# Designing a minibinder against PBS lyase

A tryptophan on a target helix sits among phenylalanine, tyrosine and valine side chains, with acidic residues nearby. This site belongs to PBS lyase from Nitrospirota, whose sequence here may be a single domain. All structures and binding effects are computed predictions, with no experimental measurements behind them.

Target sequence: MSRYDGDSILRCPFCDSPIEEPKEIMGRFGNTFNGGGCICGAAYVYDRSGHNMGDAYVDVLSLACDGDLDKAWSMTPDEDYEILELTYNTRSHKFGREAVSRGRPSPGFVFVRLKINKDD

Starting binder sequence: SKEEKVMKKLKNISPEELKKLLEKLEVKNEEEKEFINEPSTLRILLFMFHGAKSEKNIIEILEKKKKYLFDSEEEAEEAKSFVKQIFEILEN

Predicted complex (target, then binder):
């Protein structure tokens, strides 16, 4: 049962729904990044190098806010949105259990899901 | 006010204009020089200026989000220093 047989599917850490392989998206200032969205509303960005997680963070937050940077910067992490930075094993196609380790490059995903307007 | 005019300029600043502005900043050592020359530093500041409302607001955002924006506390403090220098340059 511990055998890897190629049936791995990337799943959203918030809702456990399958997510698609990240796709190239044109960024605001002419860069491209790899990301996507989940049916639960989460946005995600993949950084293959592990050197650009700060970039991945700004890209995923912008993506989650549909490019509205005023909104993106006004929000407080963990209060207005949930955020997870997960390492990614390119061989097994699974997320690591540990958070991204700064200063040591490894492939990683960052997920953001806006909390619903609420007054709960 | 002078700050409002600076913010309007920064809110519309191009990547090329910001890169030239960063070249004017005072850097203290090689680590700071490496940080300011990283492409991610330019992009983080660019996104910040296009979405923030004031120098104080930018400093607050950098502090609040430093865990996700930067690899170290030192980088976060360096970014704040650069922002302060940028406002000084543009207000004069």
């Amino acid at each position: 049962m511990s055998r890897y047989d190629g049936d791995s599917i990337l799943r959203c850490p918030f809702c456990d729904s399958p997510i698609e392989e990240p796709k190239e998206i044109m960024g605001r200032f002419g860069n491209t990044f790899n990301g996507g969205g989940c049916i639960c509303g989460a946005a995600y960005v993949y950084d293959r190098s592990g050197h650009n997680m700060g970039d991945a963070y700004v890209d995923v937050l912008s993506l989650a806010c549909d490019g509205d940077l005023d909104k993106a910067w006004s929000m407080t992490p963990d209060e207005d949105y949930e955020i997870l930075e997960l390492t990614y094993n390119t061989r097994s196609h699974k997320f690591g259990r540990e958070a991204v380790s700064r200063g040591r490059p490894s492939p990683g995903f960052v997920f953001v899901r806006l909390k619903i307007n609420k007054d709960d | 006010s002078k700050e409002e005019k600076v913010m309007k300029k920064l809110k519309n600043i191009s990547p090329e204009e910001l890169k030239k502005l960063l070249e004017k900043l005072e850097v203290k050592n090689e680590e700071e020089k490496e940080f300011i020359n990283e492409p991610s530093t330019l992009r983080i500041l660019l996104f910040m200026f296009h979405g923030a409302k004031s120098e104080k607001n930018i400093i607050e955002i950098l502090e609040k989000k430093k865990k996700y924006l930067f690899d170290s506390e030192e980088e976060a403090e360096e970014a704040k220093s650069f922002v302060k220098q940028i406002f000084e340059i543009l207000e004069n």

The 92-residue binder docks mainly through helices 4 and 5. On helix 4, R43 pairs with target D55 and D59, while F47 rests against target F29, V58, L69 and W73. On helix 5, K65 and Y68 lie against target Y57 and P77. Mutations always refer to the binder, and each candidate is built on and compared with the running best, initially the starting design.

## Candidate 1

Q: Would E38S help or hurt the interaction with the target?

A: Neither, really, in the prediction. This loop position makes no lasting target contact as glutamate or serine, which may be why its charge is dispensable. Binder K64 loses a hydrogen bond to target T76 without evident cost. The starting design remains the running best.

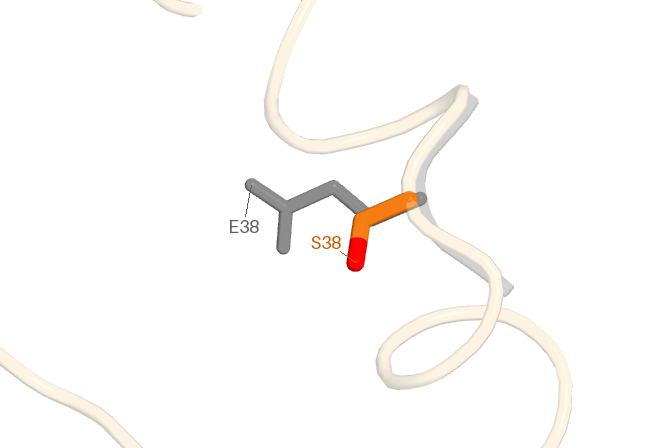
The E38S site has no target residue near enough to draw; close-ups show old side chains in gray, new ones in orange and target residues in blue. These views use one predicted model apiece and draw its polar contacts as dashes; the text follows the consensus of the predictions, so the two can differ.

## Candidate 2

Q: Does I44F+L46A strengthen or weaken the complex?

A: It is predicted to weaken it. On helix 4, F44 leans on target V58, which isoleucine only grazed, and the smaller A46 still touches target F29. However, binder F47 loses its backbone hydrogen bond to target W73, and other neighbors change partners. The helix may sit less well, though neither mutation can be blamed individually. Both are dropped.

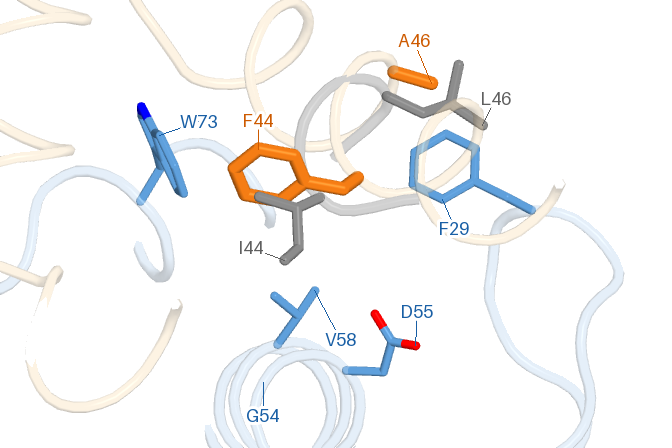
I44F+L46A with target F29, G54, D55, V58 and W73.

## Candidate 3

Q: How does K53N rate as a modification to binding?

A: Neutral, most likely, by computation. The loop lysine forms a salt bridge with target D70, whereas uncharged asparagine finds no regular partner. That bridge seems to add little, perhaps because water competes for both charges. The running best is unchanged.

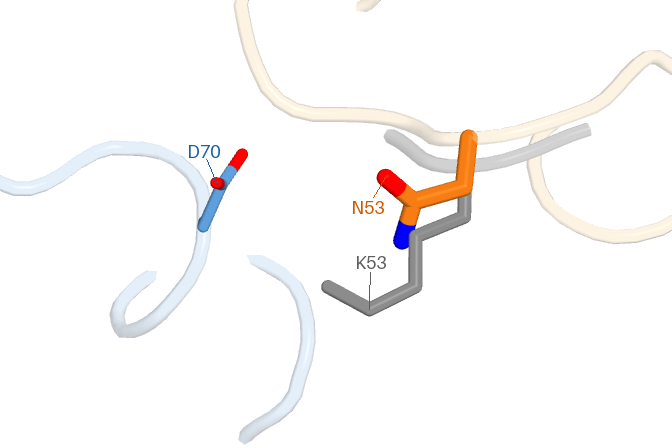
K53N with target D70.

## Candidate 4

Q: After H50F+Y68M, does binding go down?

A: Yes, predicted binding falls steeply. Originally, H50 on helix 4 touches target F29, while Y68 on helix 5 covers target Y57, P77, I83 and E85. Both replacements lack their predecessors' polar groups, but no reliable docked arrangement emerges, so new contacts cannot explain the result or divide the blame. The pair is discarded.

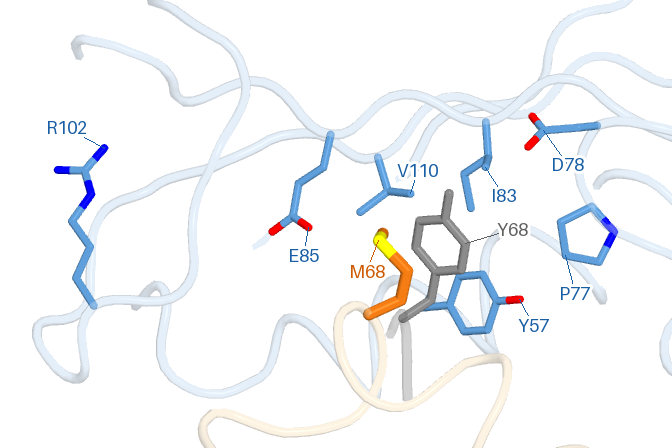
Y68M with target Y57, P77, I83, E85 and R102.

## Candidate 5

Q: Would L69F help or hurt?

A: It is predicted to hurt badly. Binder L69, on helix 5, touches target Y57, and phenylalanine also reaches target V58 and W73. Meanwhile, binder F47 loses contact with target F29 and its backbone bond to W73, and binder K65 comes away from W73. The larger ring probably crowds its neighbors, so leucine stays.

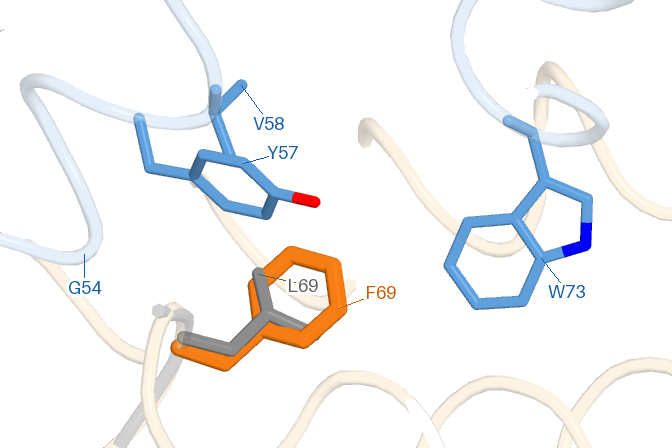
L69F with target G54, Y57, V58 and W73.

## Candidate 6

Q: Does K67R strengthen or weaken the complex?

A: It does neither in the model. Lysine on helix 5 only brushes target R102, while arginine forms a backbone hydrogen bond with it. The swap preserves positive charge, and the extra bond brings no clear benefit. It is not kept.

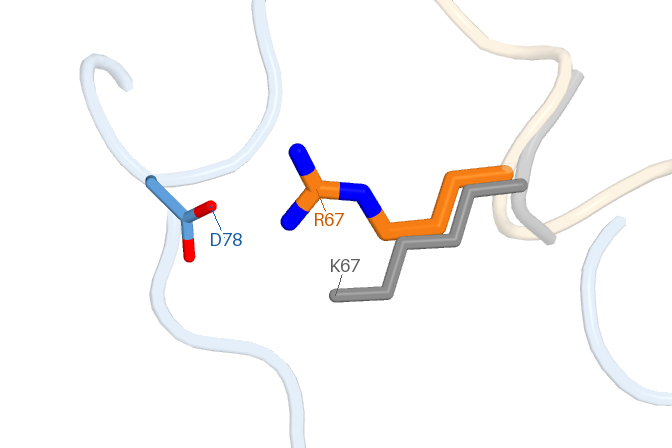
K67R with target D78.

## Candidate 7

Q: How does Y68Q rate for binding?

A: Very harmful, the prediction suggests. Glutamine keeps the contact with target Y57 and the backbone bond to target R102, but gives up target P77, I83 and E85. Binder K64 and K65 also lose contacts with target T76 and P77, respectively. That wider loosening along the target loop may contribute to the drop. Tyrosine stays.

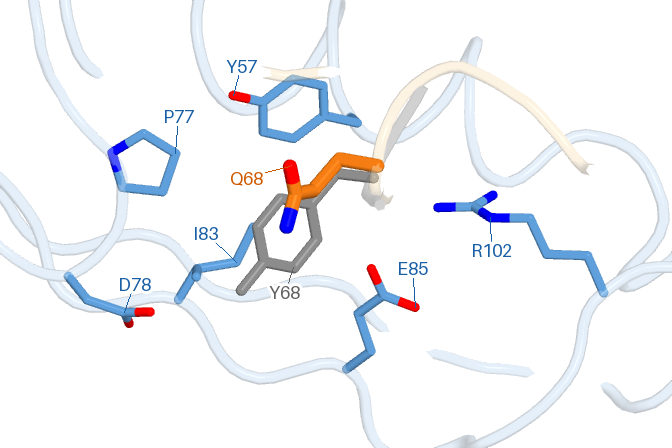
Y68Q with target Y57, P77, I83, E85 and R102.

## Candidate 8

Q: With Y68N, does binding go down?

A: No, it is predicted to stay level. Asparagine also gives up target P77 and I83, but it touches target Y57 and hydrogen bonds to target E85. Losing the ring therefore cannot alone explain the glutamine result. The shorter amide may be better placed, although the contacts do not settle this. The running best keeps Y68.

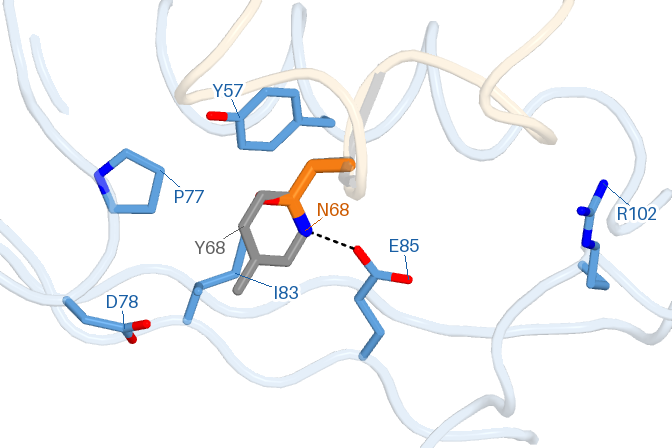
Y68N with target Y57, P77, I83, E85 and R102.

## Candidate 9

Q: Would K65H help or hurt the interaction?

A: It helps, according to the prediction. Like lysine, histidine on helix 5 nestles against target Y57, W73 and P77 and hydrogen bonds to the backbone of target M75. It trades a hydrogen bond to target Y81 for one to Y57, while binder K64 switches from target T76 to the backbones of W73 and M75. A compact ring with polar nitrogens plausibly suits this aromatic pocket edged with backbone groups. K65H becomes the running best.

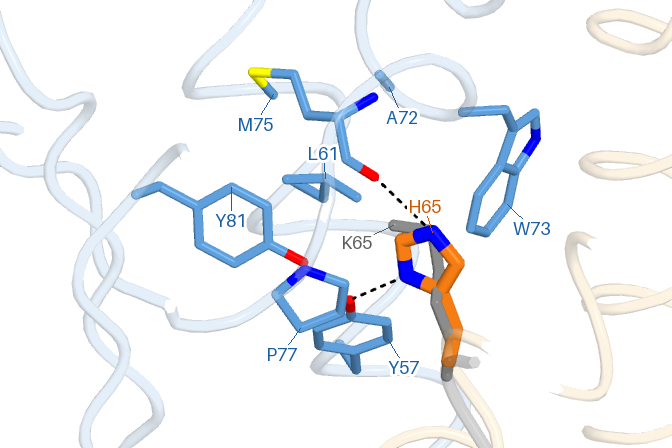
K65H with target Y57, W73, M75, P77 and Y81.

## Candidate 10

Q: Does S40G+R43K strengthen or weaken the complex?

A: Neither is predicted. On helix 4, serine and glycine both skim target D55. K43 preserves the salt bridges to target D55 and D59, losing arginine's hydrogen bond to target N31 but touching target V58. Either positive side chain seems adequate beside these aspartates. The pair is not adopted.

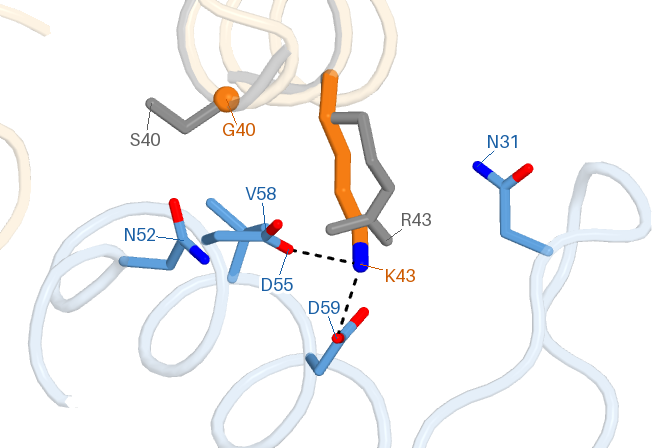
S40G+R43K with target N31, N52, D55, V58 and D59.

## Candidate 11

Q: How does H50N+L69V rate for binding?

A: Most likely neutral in the model. N50 still touches target F29, and V69 still touches target Y57. Both smaller side chains preserve the original contact, which probably explains the tolerance. The running best keeps only K65H.

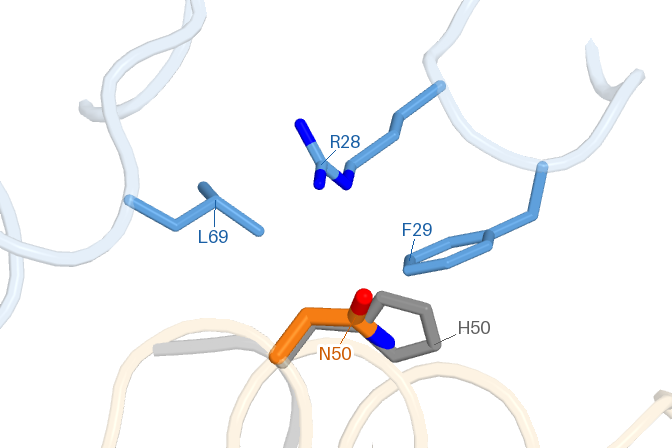
H50N with target R28, F29 and L69.

## Candidate 12

Q: After F47H+H50Q, does binding go down?

A: No, computed binding holds steady. H47 retains contacts with target F29, V58 and L69 and the backbone bond to target W73, though it no longer rests against W73. Q50 extends beyond F29 to target R28 and L69. This patch apparently accepts some polarity, but neither mutation is carried forward.

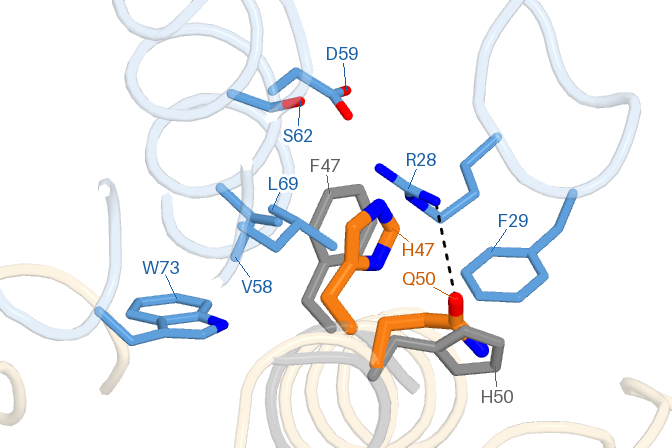
F47H+H50Q with target R28, F29, V58, L69 and W73.

## Candidate 13

Q: Would H50Y+H65Y help or hurt?

A: The pair is predicted to hurt severely. Y50 leaves target F29 for target R28 and L69, hydrogen bonding to R28. Y65 keeps histidine's packing partners but exchanges the hydrogen bond to target Y57 for one to the backbone of target A72. Either larger ring could fit poorly, and their effects cannot be separated. Both histidines stay.

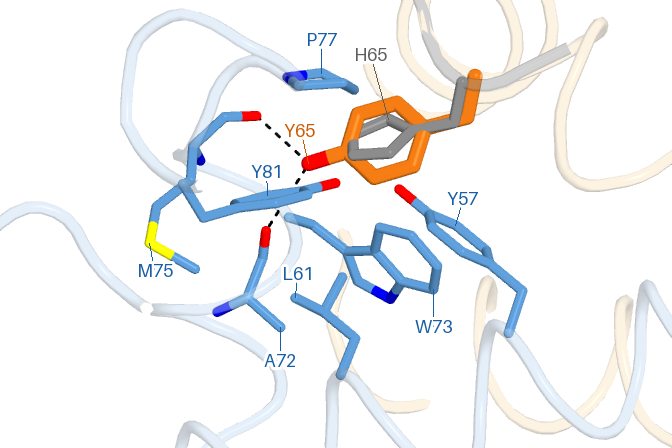
H65Y with target Y57, A72, W73, M75 and P77.

## Candidate 14

Q: Does F47I+L69Y strengthen or weaken the complex?

A: It weakens the modelled complex greatly. I47 keeps phenylalanine's packing partners but loses the backbone bond to target W73. Y69 reaches past target Y57 to V58 and W73, just as F69 did. That resemblance suggests crowding at binder position 69, although F47I may contribute. Neither is retained.

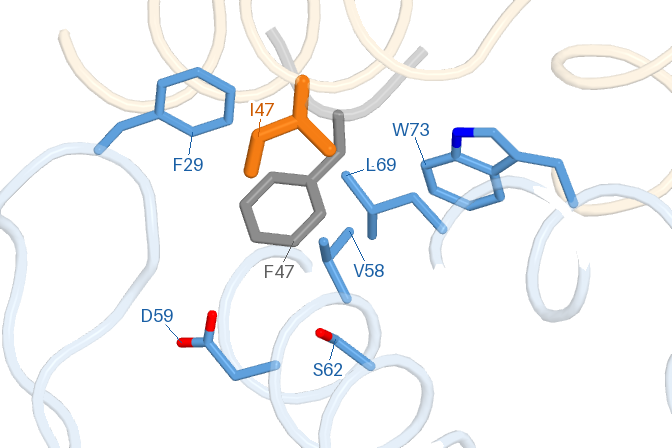
F47I with target F29, V58, L69 and W73.

## Candidate 15

Q: How does V6A rate for binding?

A: Probably neutral, as computed. Neither valine nor alanine at this helix 1 position holds a target contact, so trimming it has little direct bearing on the interface. The running best stands.

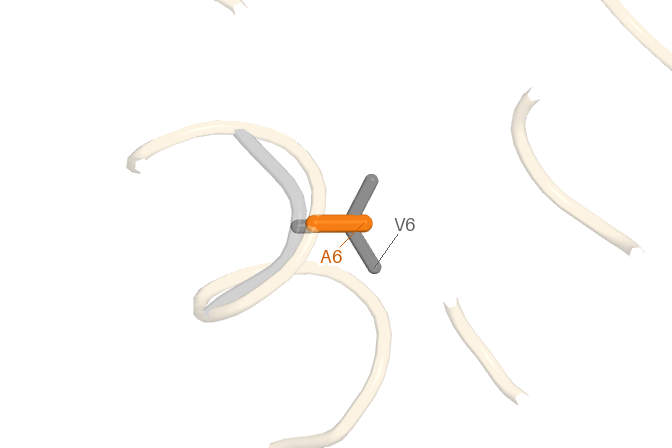
V6A, with no target residue near enough to draw.

## Candidate 16

Q: With S40N, does binding go down?

A: No, the prediction stays about level. Serine lightly touches target N52 and D55, whereas the longer asparagine hydrogen bonds to N52 and rests against D55. An amide suits these polar neighbors but offers no clear gain, so serine stays.

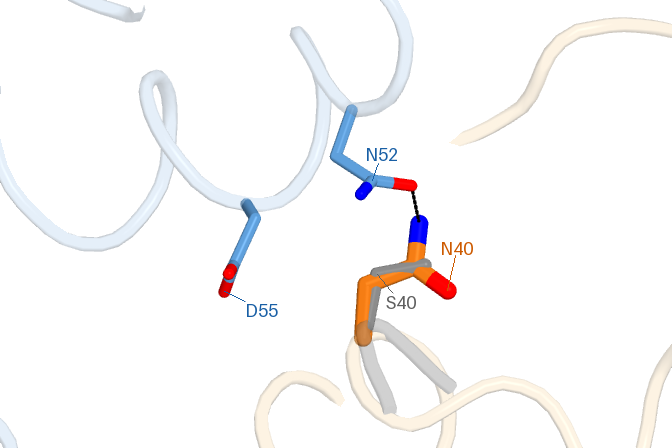
S40N with target N52 and D55.

## Candidate 17

Q: Would F47I+M48Q help or hurt?

A: Neither, by prediction. Of phenylalanine's partners, I47 keeps only target F29, while Q48 on helix 4 touches target W73 as methionine did. New polar contacts from binder K64, H65 and K67 may compensate. Tolerance of F47I here adds suspicion to L69Y in candidate 14. The pair is not kept.

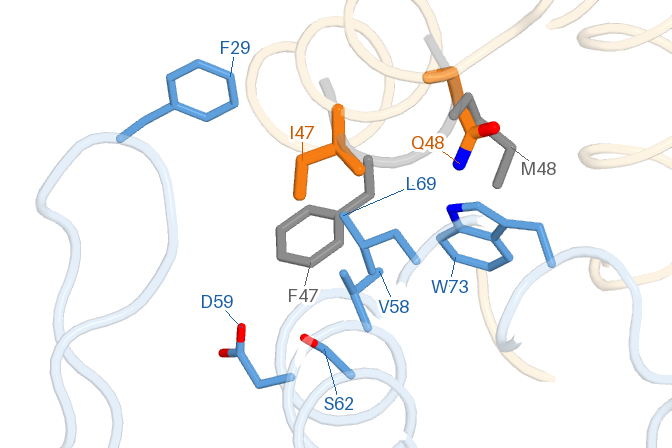
F47I+M48Q with target F29, V58, L69 and W73.

## Candidate 18

Q: Does R43Y+L62I strengthen or weaken the complex?

A: It is predicted to strengthen it. Y43 gives up arginine's salt bridges but lies across target F29, N31, D55, V58 and D59, hydrogen bonding to N31 and D59. Binder S40 also gains hydrogen bonds to target N52 and D55. Position 62, on helix 5, has no lasting target contact before or after. Tyrosine's ring and hydroxyl plausibly suit this mixed nonpolar and polar surface, but neither mutation is tested alone. Both join K65H in the running best.

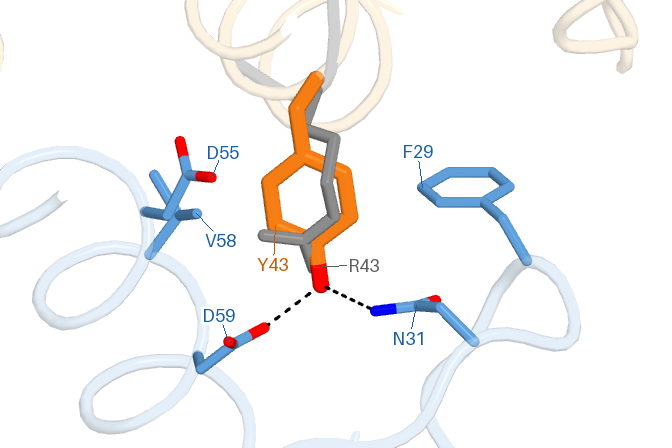
R43Y with target F29, N31, D55, V58 and D59.

## Candidate 19

Q: How does S40H rate for binding?

A: Neutral, most likely, in the model. Histidine keeps serine's hydrogen bond to target D55, loses the one to target N52 and touches target G54. The exchange appears roughly even, and the running best keeps serine.

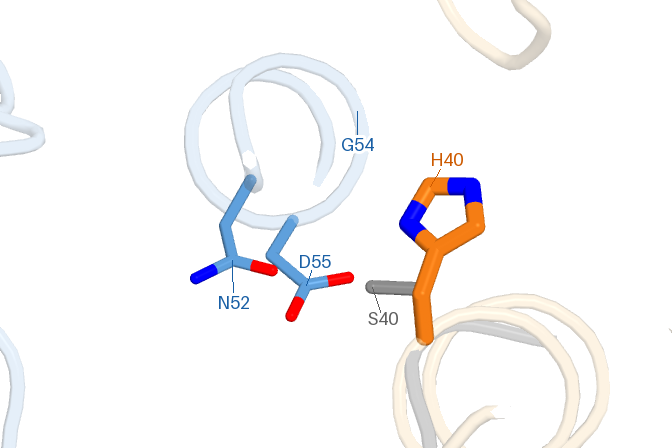
S40H with target N52, G54 and D55.

## The overall best design

Candidate 18, carrying R43Y+L62I+K65H, is the overall best. It is predicted to bind better than the starting design, with a confidently modelled interface.

Final binder sequence: SKEEKVMKKLKNISPEELKKLLEKLEVKNEEEKEFINEPSTLYILLFMFHGAKSEKNIIEIIEKHKKYLFDSEEEAEEAKSFVKQIFEILEN

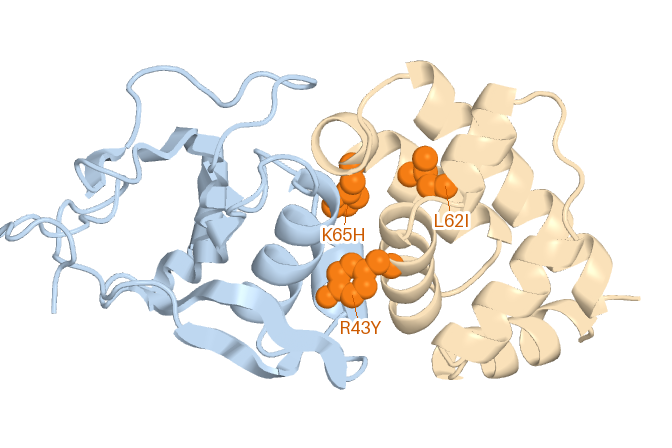
The final complex, with the target in pale blue, the binder in pale orange and side chains that differ from the start as orange spheres.

## What this target wants

The predictions favor side chains that combine packing with hydrogen bonding at two binder positions. Histidine at 65 fits among target Y57, W73 and P77, the only gain traced to a single mutation. Tyrosine at 43, introduced alongside I62, spans target F29 and V58 while bonding to N31 and D59.

Binder F47 covers the hydrophobic patch around target F29 and V58, though histidine and isoleucine are each tolerated in a paired change. Binder Y68 covers target Y57, P77 and I83; asparagine can substitute, but glutamine is strongly disfavored. Position 69 favors a modest aliphatic side chain, leucine or valine, against target Y57. Position 40 accepts varied residues, and position 50 accepts histidine, asparagine or glutamine.

The predictions argue against large aromatic rings at binder position 69 and against I44F+L46A. Phenylalanine or tyrosine at 50, tyrosine at 65 and methionine at 68 also warrant caution, though they appear only in unfavorable pairs. Extra contacts alone do not ensure better predicted binding, especially when they displace those of neighboring residues.